The binder covers a surface of a DUF218 domain-containing protein from Bacteroidota where helices lie beside strands, with loops at the margins. The binder is a nanobody (VHH), and residues are numbered sequentially along each chain, not by an antibody scheme.

Target: MKTIKFLIYIGISWFSIHELYTIFDGIFSQPQKSEFAIIFGNTVNEDGTLSRRLEERVKKGLELYKSNTVEKLFVSGGLGKEGHYEGQKMAEYLIHKGVPANAIFIDDEGNTSWLTALNFKKQFPNCKSVVVVSQFYHITRSKLAFRKIDIDQVSGASPNYFEWRDLYGLFREFFGFYKYYFILSFDH

Starting nanobody: QVQLVESGGGLVQAGGSLRLSCAASGFTFSIYMEAWYRQAPGKEREWVAAIDREEDVKRYADSVKGRFTISRDNAKNTVYLQMNSLKPEDTAVYYCNVITRRRGYLLDSYWGQGTQVTVSA

Here is the predicted structure of the unmutated complex.
């Protein structure tokens, strides 16, 4: 009984420490000058407009481009359940905002953060620096994915945008991080 | 060789209408998006309207929403901009823009030479 309670407290403490790290890493991540920003997909509304969450994410990527922090944008997202290719819709938004088309690259097959990393490496095998752009809770696992494909410099950026359902995303990221940490270690 | 030829510009009084056309030829890659931009004297080029190829979704800048309509005739490889209720602020050179998608991820941008639209008070 006492040993079981002690193990439970250790587990809760580890979970809490990891979650705090994920929050700080995501919110206080400092983007470094890089060749690409990697923008991960999210919901596109039925009418083809970006959801608020996705729009804020894409706006962060646009900010990095306009400030010359990144040279190019890699937008990654496949067919969402609303019937739109997320990468395509992100690219349309960026073009509308004045980004040259030759600075934007679309990945229609990036259905997971790991597939996005693999597809990026296949297309740009000589790239050495990226900024991963996503919601704060996703930054830590996204950086892990890009480090696992041997990108030398991986930094992160997240929009200043919060929804209550982000707490569930943060909870899930604990398990997603260790899935990537252990599984991707063997697939290298 | 890729060519984009705009036509339909001219002088019109405020409240009038014009229809711009952009005939496209010479493309070897699939078209991803067609758009209209404009540039007024002393200003930077600004986006006006766009239409994507796959879903025919139309988008407009706030300044022209409800007054301008973008459309496409695939048989003629021509994109149109119907401009109604024109204002002097709409005076600019209007440019056709076509974006192609190559190898699934590469985008290339092509521009026409522009057509002048002048709206008198």
């Amino acid at each position: 009984m006492k040993t079981i309670k002690f193990l439970i407290y250790i587990g809760i403490s580890w979970f809490s420490i990891h979650e705090l790290y994920t929050i700080f890493d995501g919110i206080f991540s400092q983007p470094q000058k890089s060749e690409f920003a990697i923008i991960f997909g999210n919901t596109v509304n039925e009418d083809g407009t970006l959801s608020r969450r996705l729009e804020e994410r894409v706006k962060k990527g646009l900010e990095l481009y306009k400030s010359n922090t990144v040279e190019k944008l890699f937008v990654s997202g496949g067919l969402g359940k609303e019937g739109h290719y997320e990468g395509q819709k992100m690219a349309e938004y960026l073009i509308h905002k004045g980004v040259p088309a030759n600075a934007i690259f679309i990945d229609d097959e990036g259905n997971t953060s790991w597939l996005t990393a693999l597809n990026f490496k296949k297309q740009f095998p000589n790239c050495k620096s990226v900024v991963v752009v996503s919601q704060f809770y996703h930054i830590t696992r996204s950086k892990l994915a890009f480090r696992k494909i041997d990108i030398d410099q991986v930094s992160g950026a997240s929009p200043n945008y919060f929804e209550w359902r982000d707490l569930y995303g943060l909870f899930r990221e604990f398990f997603g991080f260790y899935k990537y940490y252990f599984i991707l270690s063997f697939d290298h | 060789q890729v060519q984009l030829v705009e036509s339909g510009g001219g002088l019109v009084q405020a409240g009038g209408s014009l229809r711009l056309s952009c005939a496209a030829s010479g493309f070897t890659f699939s078209i991803y998006m067609e758009a209209w931009y404009r540039q007024a004297p002393g200003k930077e080029r600004e986006w006006v309207a766009a239409i994507d190829r796959e879903e025919d979704v139309k988008r407009y800048a706030d300044s022209v929403k409800g007054r301008f309509t973008i459309s496409r005739d695939n048989a003629k490889n021509t994109v149109y901009l119907q401009m109604n209720s024109l204002k002097p602020e709409d005076t600019a050179v209007y440019y056709c823009n076509v974006i192609t998608r190559r190898r699934g991820y590469l985008l290339d941008s092509y521009w026409g030479q522009g057509t002048q639209v002048t709206v008198s008070a």

All structures and outcomes here are computed, reflecting predicted interface quality without support from experiment. The starting design, which cannot be placed on the target with confidence, is the first running best.

V57I raises predicted affinity and is carried forward. With isoleucine at this CDR2 position the binder takes a defined pose, although Ile57 only grazes target Asp47, Gly48, His84 and Lys89. The extra carbon may improve the fit, but such light contacts do not explain the gain.

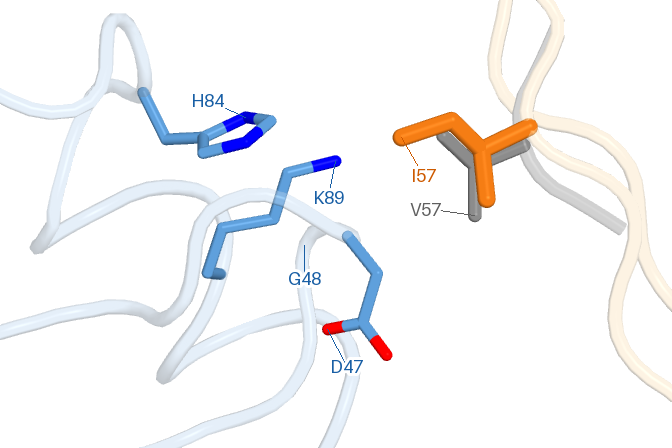
V57I, with the old side chain in gray, the new one in orange, and target Asp47, Gly48, His84 and Lys89 in blue. The close-ups each come from a single predicted structure, whose polar contacts are dashed; the description keeps to bonds found in a majority of the models.

M33L outperforms the running best in silico by a wide margin and is kept. In CDR1, Met33 rests against target Glu92 and Ile95, whereas Leu33 keeps only Glu92. Nearby, binder Tyr32 shifts its packing from target Glu92 to Ala91, framework Trp47 gains a hydrogen bond to target His96, and binder Asp52 is no longer close to the like charge of target Glu92. The shorter, branched side chain may let its neighbours settle better on the helix.

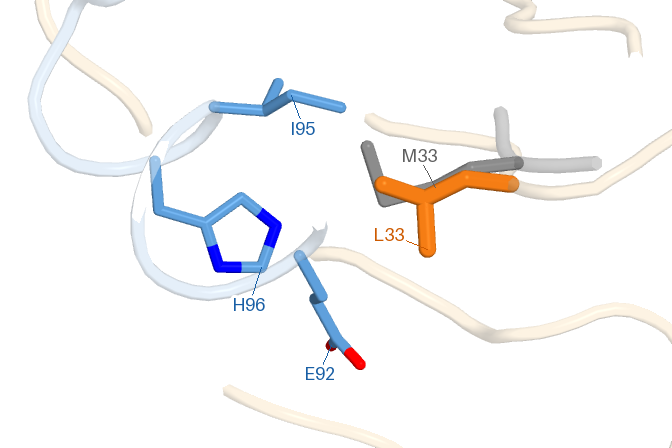
M33L beside target Glu92, Ile95 and His96.

For Y32F + D52S, predicted affinity is far lower. Phe32 still lies against target Gln88, Ala91 and Ile106, but lacks the hydroxyl that hydrogen-bonds to the backbone of target Gln88 and Glu92. Ser52 in CDR2 gives up a salt bridge to target Lys89. Losing both polar links may be the cost, though this variant cannot separate them.

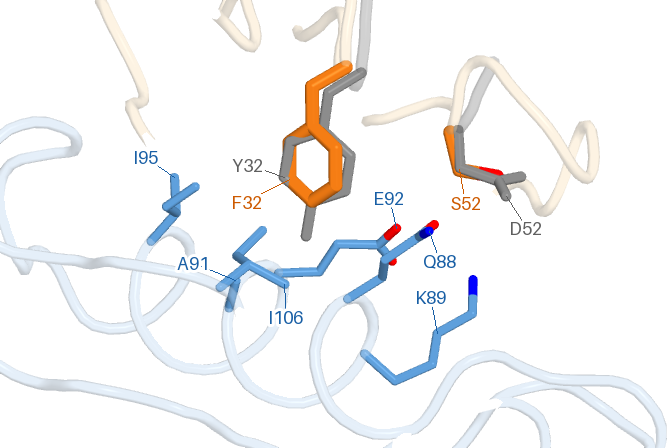
Y32F + D52S with target Gln88, Lys89, Ala91, Glu92 and Ile106.

E55D + L106S has higher predicted affinity and becomes the running best. Asp55 in CDR2 keeps the glutamate's hydrogen bond and packing with target His84 and adds a salt bridge to target Lys89. In CDR3, Ser106 only brushes target Phe105, where leucine makes firm contact, and binder Asp52 again sits near target Glu92. The new salt bridge is a plausible source of the gain, but neither edit is tested alone.

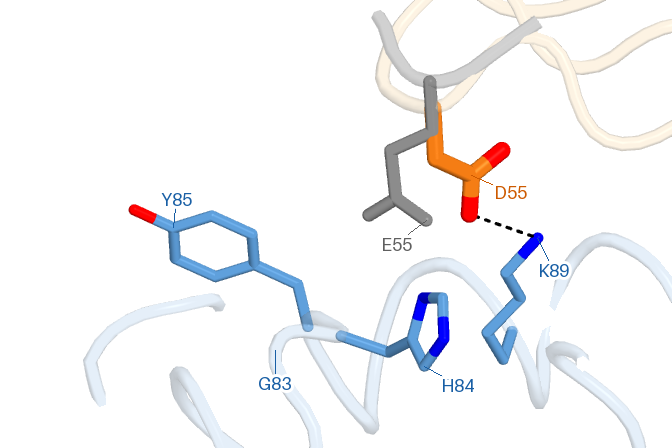
E55D with target His84, Tyr85 and Lys89.

S30P + Y32F leaves predicted affinity about the same and is not kept. Binder position 30 makes no lasting target contact as serine or proline. Phe32 loses the tyrosine's hydrogen bonds but adds packing against target Ala91 and Glu92, while binder Leu33 reaches target Ile95 and binder Glu54 meets target Tyr85. The added packing may offset the lost bonds.

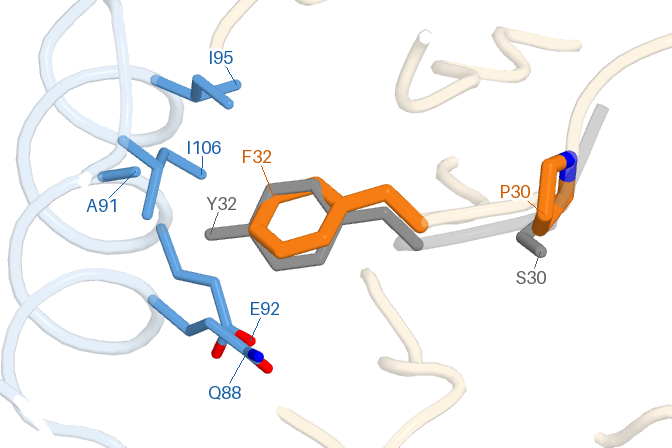
S30P + Y32F with target Gln88, Ala91, Glu92 and Ile106.

D52L performs on a par with the running best in silico, so aspartate stays. Asp52 is attracted to target Lys89 but lies near the negative charge of target Glu92. Leucine removes both interactions and leans on the lysine instead, which suggests that the charge brings little net benefit.

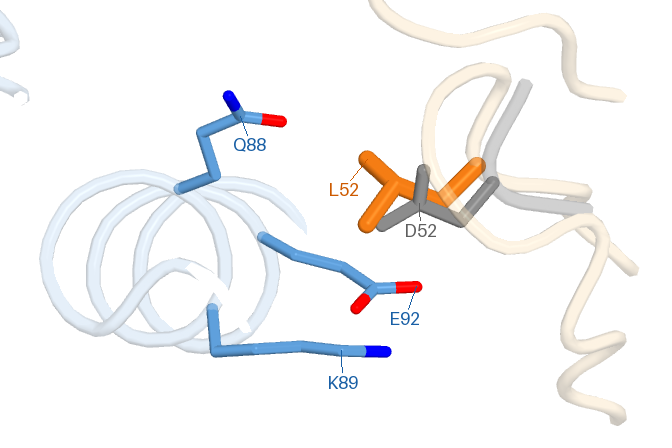
D52L near target Gln88, Lys89 and Glu92.

Y32D lowers predicted affinity sharply. Asp32 scarcely reaches target Gln88, and both the backbone hydrogen bonds and the packing against target Ile106 disappear, as does the bond from binder Trp47 to target His96. A short, charged side chain probably cannot fill the partly nonpolar space that the ring occupies.

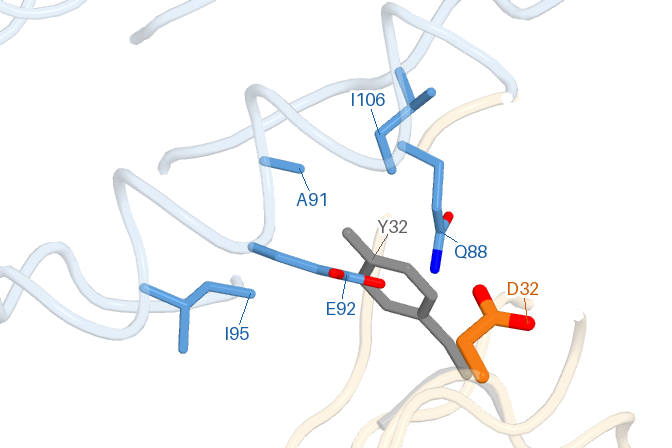
Y32D with target Gln88, Ala91, Glu92 and Ile106.

Y32R also underperforms heavily in silico. Arg32 hydrogen-bonds to target Gln88 but does not reproduce the ring's packing, and binder Trp47 again loses its hydrogen bond. With both charges faring badly, the likely requirement is a flat, largely nonpolar side chain.

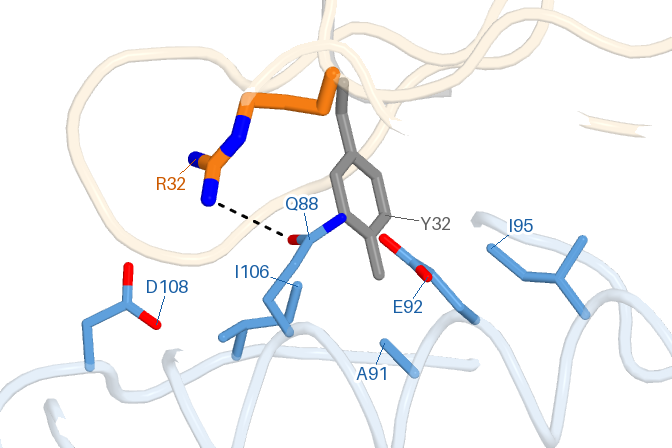
Y32R with target Gln88, Glu92, Ile106 and Asp108.

With D52Y, predicted affinity is lower. Tyr52 trades the salt bridge to target Lys89 for packing against target Glu92. Binder Leu33 loses its contact with that glutamate, binder Asp55 comes near its like charge, and target His96 loses its hydrogen bond and packing with binder Trp47 and Ala50, respectively. The ring seems too bulky to fit without disturbing its neighbours.

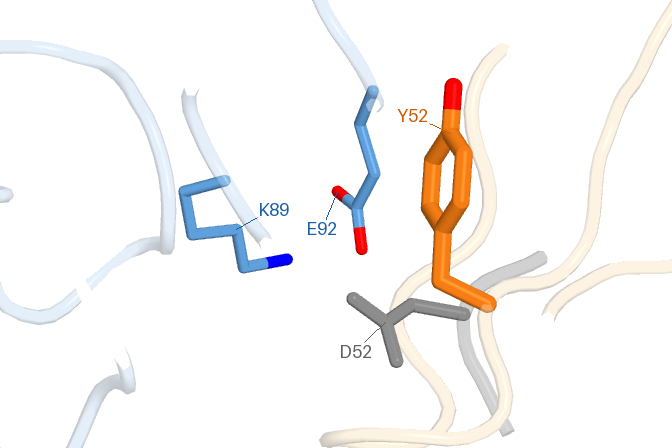
D52Y beside target Lys89 and Glu92.

Y32F alone roughly matches the running best in silico and is not adopted. The hydrogen bonds to the target backbone go, but Phe32 spreads its packing from target Gln88 and Ile106 to Ala91, Glu92 and Ile95. The ring thus appears to matter more than the hydroxyl. Binder Trp47 loses its hydrogen bond here too, so that loss alone is unlikely to explain the earlier declines.

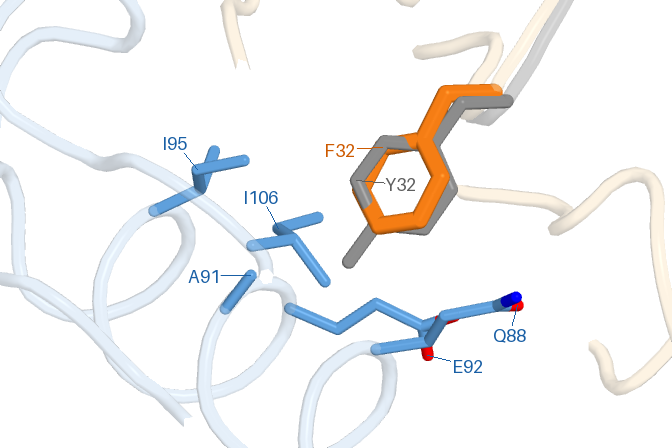
Y32F among target Gln88, Ala91, Glu92, Ile95 and Ile106.

D52S + G104K outperforms the running best in silico, and both edits are carried forward. Gly104 in CDR3 only skims target Ile106, whereas Lys104 forms a salt bridge with target Glu109. Ser52 gives up the bridge to target Lys89, which binder Asp55 still engages, and sheds the repulsion from target Glu92. Binder Leu33, Glu54 and Ile57 gain packing against target Ile95, Tyr85 and His84, respectively. Either edit, or both, could account for the improvement.

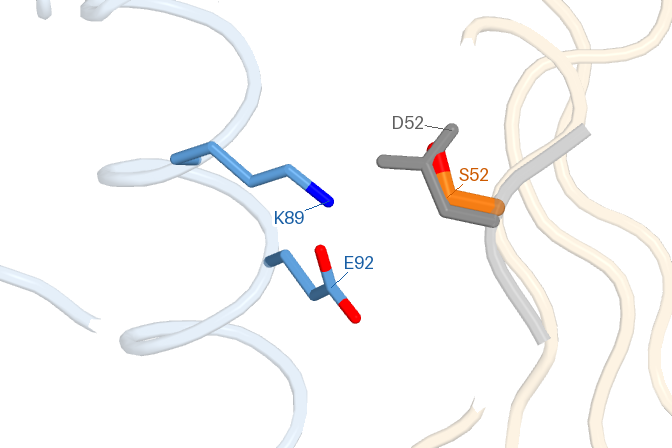
D52S beside target Lys89 and Glu92.

I99D gives lower predicted affinity. Ile99 in CDR3 covers target Ile95 and Ala101, which aspartate hardly reaches, and binder Leu107 loses its packing against target Ile104. A carboxylate is costly to strip of water, and this hydrophobic patch probably offers nothing in return.

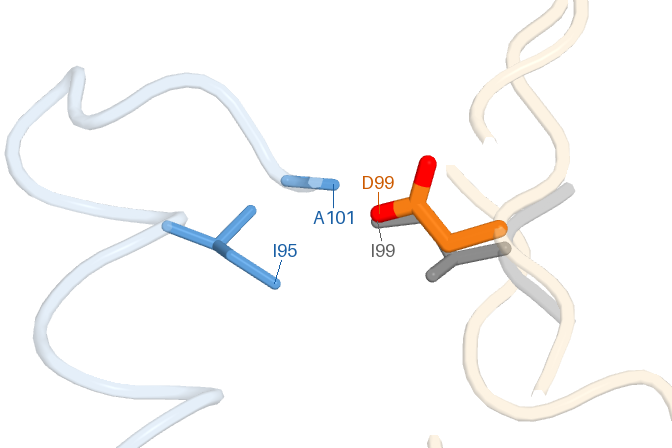
I99D with target Ile95 and Ala101.

E34M + E54R underperforms by a large margin in silico. In the running best, binder Glu34 has no stable target contact and binder Glu54 lies against target Tyr85. The variant cannot be placed reliably, so there are no new contacts to explain the drop or assign it to one edit.

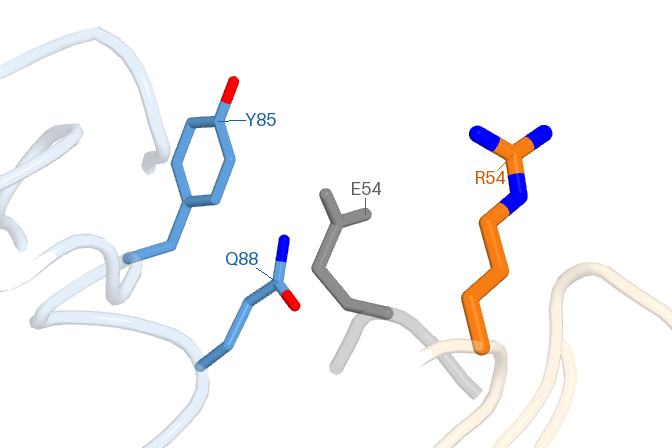
E54R, with the variant laid onto the earlier design's pose, near target Tyr85 and Gln88.

Y32F + I99V makes little difference to predicted affinity and is set aside. Phe32 again exchanges hydrogen bonds for broader packing, and Val99 retains contact with target Ile95 and Ala101. A smaller branched hydrophobe seems adequate for that patch.

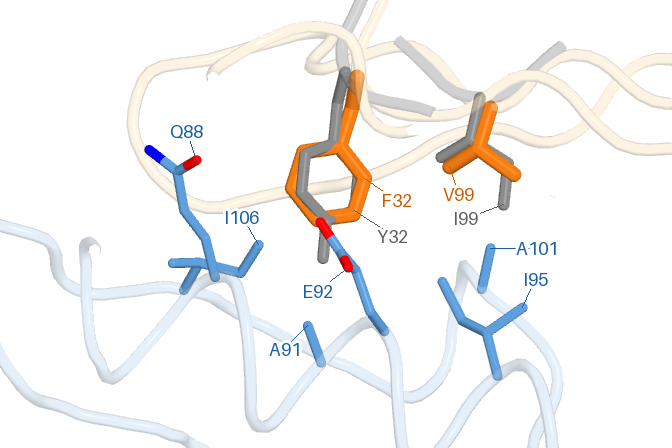
Y32F + I99V with target Gln88, Glu92, Ile95, Ala101 and Ile106.

For I99Y + R101F, predicted affinity falls. Tyr99 still covers target Ile95 and Ala101. Binder Arg101 packs against target Ile106, hydrogen-bonds to its backbone and pairs with target Asp108, and phenylalanine exchanges all of this for contact with target Gln88. The salt bridge from binder Lys104 to target Glu109 also breaks. These polar losses are a likely cause, though the larger residue at 99 may contribute.

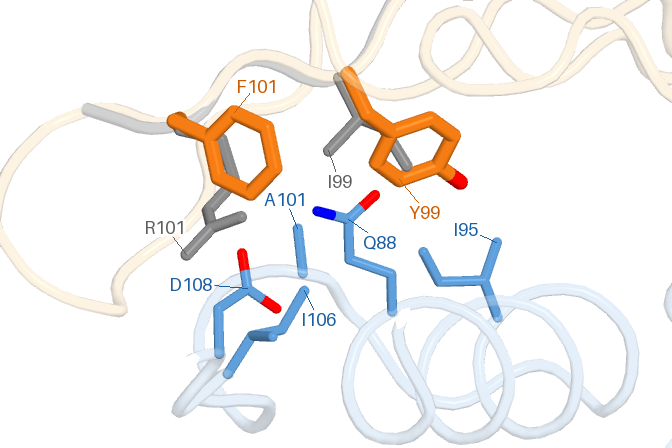
I99Y + R101F with target Gln88, Ile95, Ala101, Ile106 and Asp108.

I57D + I99F underperforms the running best in silico. Asp57 replaces packing against target His84 with a salt bridge to target Lys89, but also approaches the like charge of target Glu92. Phe99 keeps contact with target Ile95 and Ala101, and framework Tyr37 gains a hydrogen bond to the backbone of target Ile95. The penalty could come from the acid at 57, the ring at 99, or both.

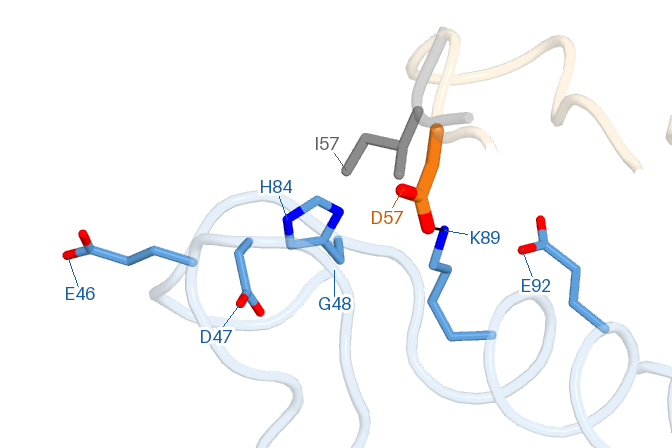
I57D with target Asp47, His84, Lys89 and Glu92.

D56G leaves predicted affinity essentially unchanged and is not kept. Neither residue at this CDR2 position holds a contact with the target. Binder Ser52 gains a hydrogen bond to target Glu92, without evident benefit.

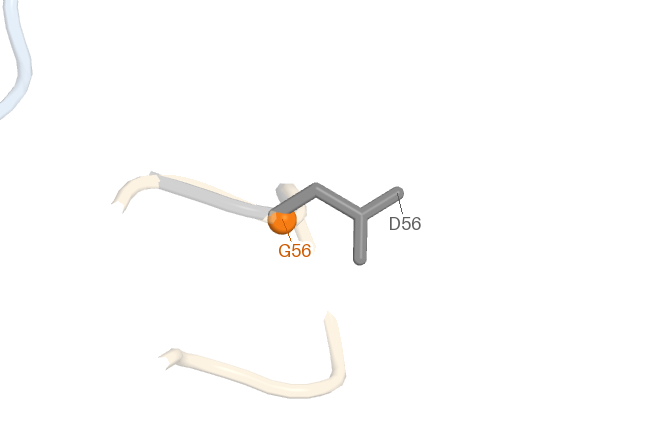
D56G, with no target residue close enough to be drawn.

The overall best design carries M33L + D52S + E55D + V57I + G104K + L106S. Its modelled interface is confident, and its predicted affinity is far higher than that of the start.

Final nanobody: QVQLVESGGGLVQAGGSLRLSCAASGFTFSIYLEAWYRQAPGKEREWVAAISREDDIKRYADSVKGRFTISRDNAKNTVYLQMNSLKPEDTAVYYCNVITRRRKYSLDSYWGQGTQVTVSA

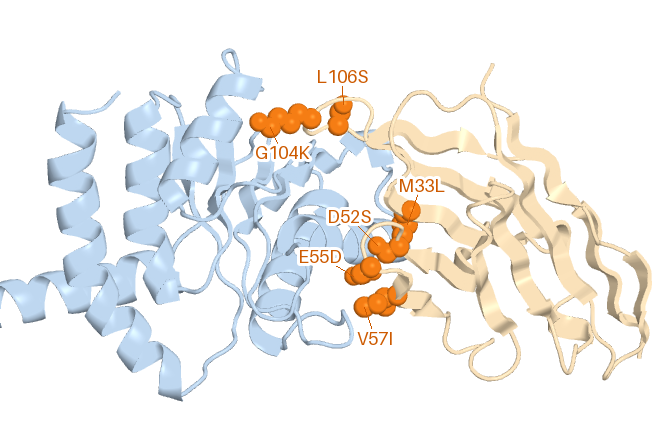
The final complex, with the target in pale blue, the binder in pale orange, and side chains that differ from the start as orange spheres.

In CDR1, the predictions favor an aromatic ring at 32, either tyrosine or phenylalanine, against target Gln88 and Ile106, and leucine over methionine at 33 against target Glu92 and Ile95. In CDR2, they favor Ile57 beside target His84, and the best design has Asp55 linking target His84 and Lys89, with a small, neutral residue at 52. Binder Trp47 and Ala50 cover target His96.

In CDR3, they favor isoleucine or valine at 99 over target Ile95 and Ala101. Basic residues at 101 and 104 appear to suit target Asp108 and Glu109, although that evidence comes from paired edits. Binder Tyr105 and Leu107 are never varied but line the target strand in the model: the tyrosine pairs backbone to backbone with target Ile106 and lies against target Phe74 and Phe105, and the leucine covers target Ala101, Ile104 and Ile106.

The predictions disfavor charge at binder position 32, an acid at 99 and a bulky ring at 52. They also disfavor E34M + E54R, I99Y + R101F and I57D + I99F as pairs. Y32F + D52S fares far worse in an early design even though each edit is tolerated in later ones, so tolerance in one setting should not be assumed in another.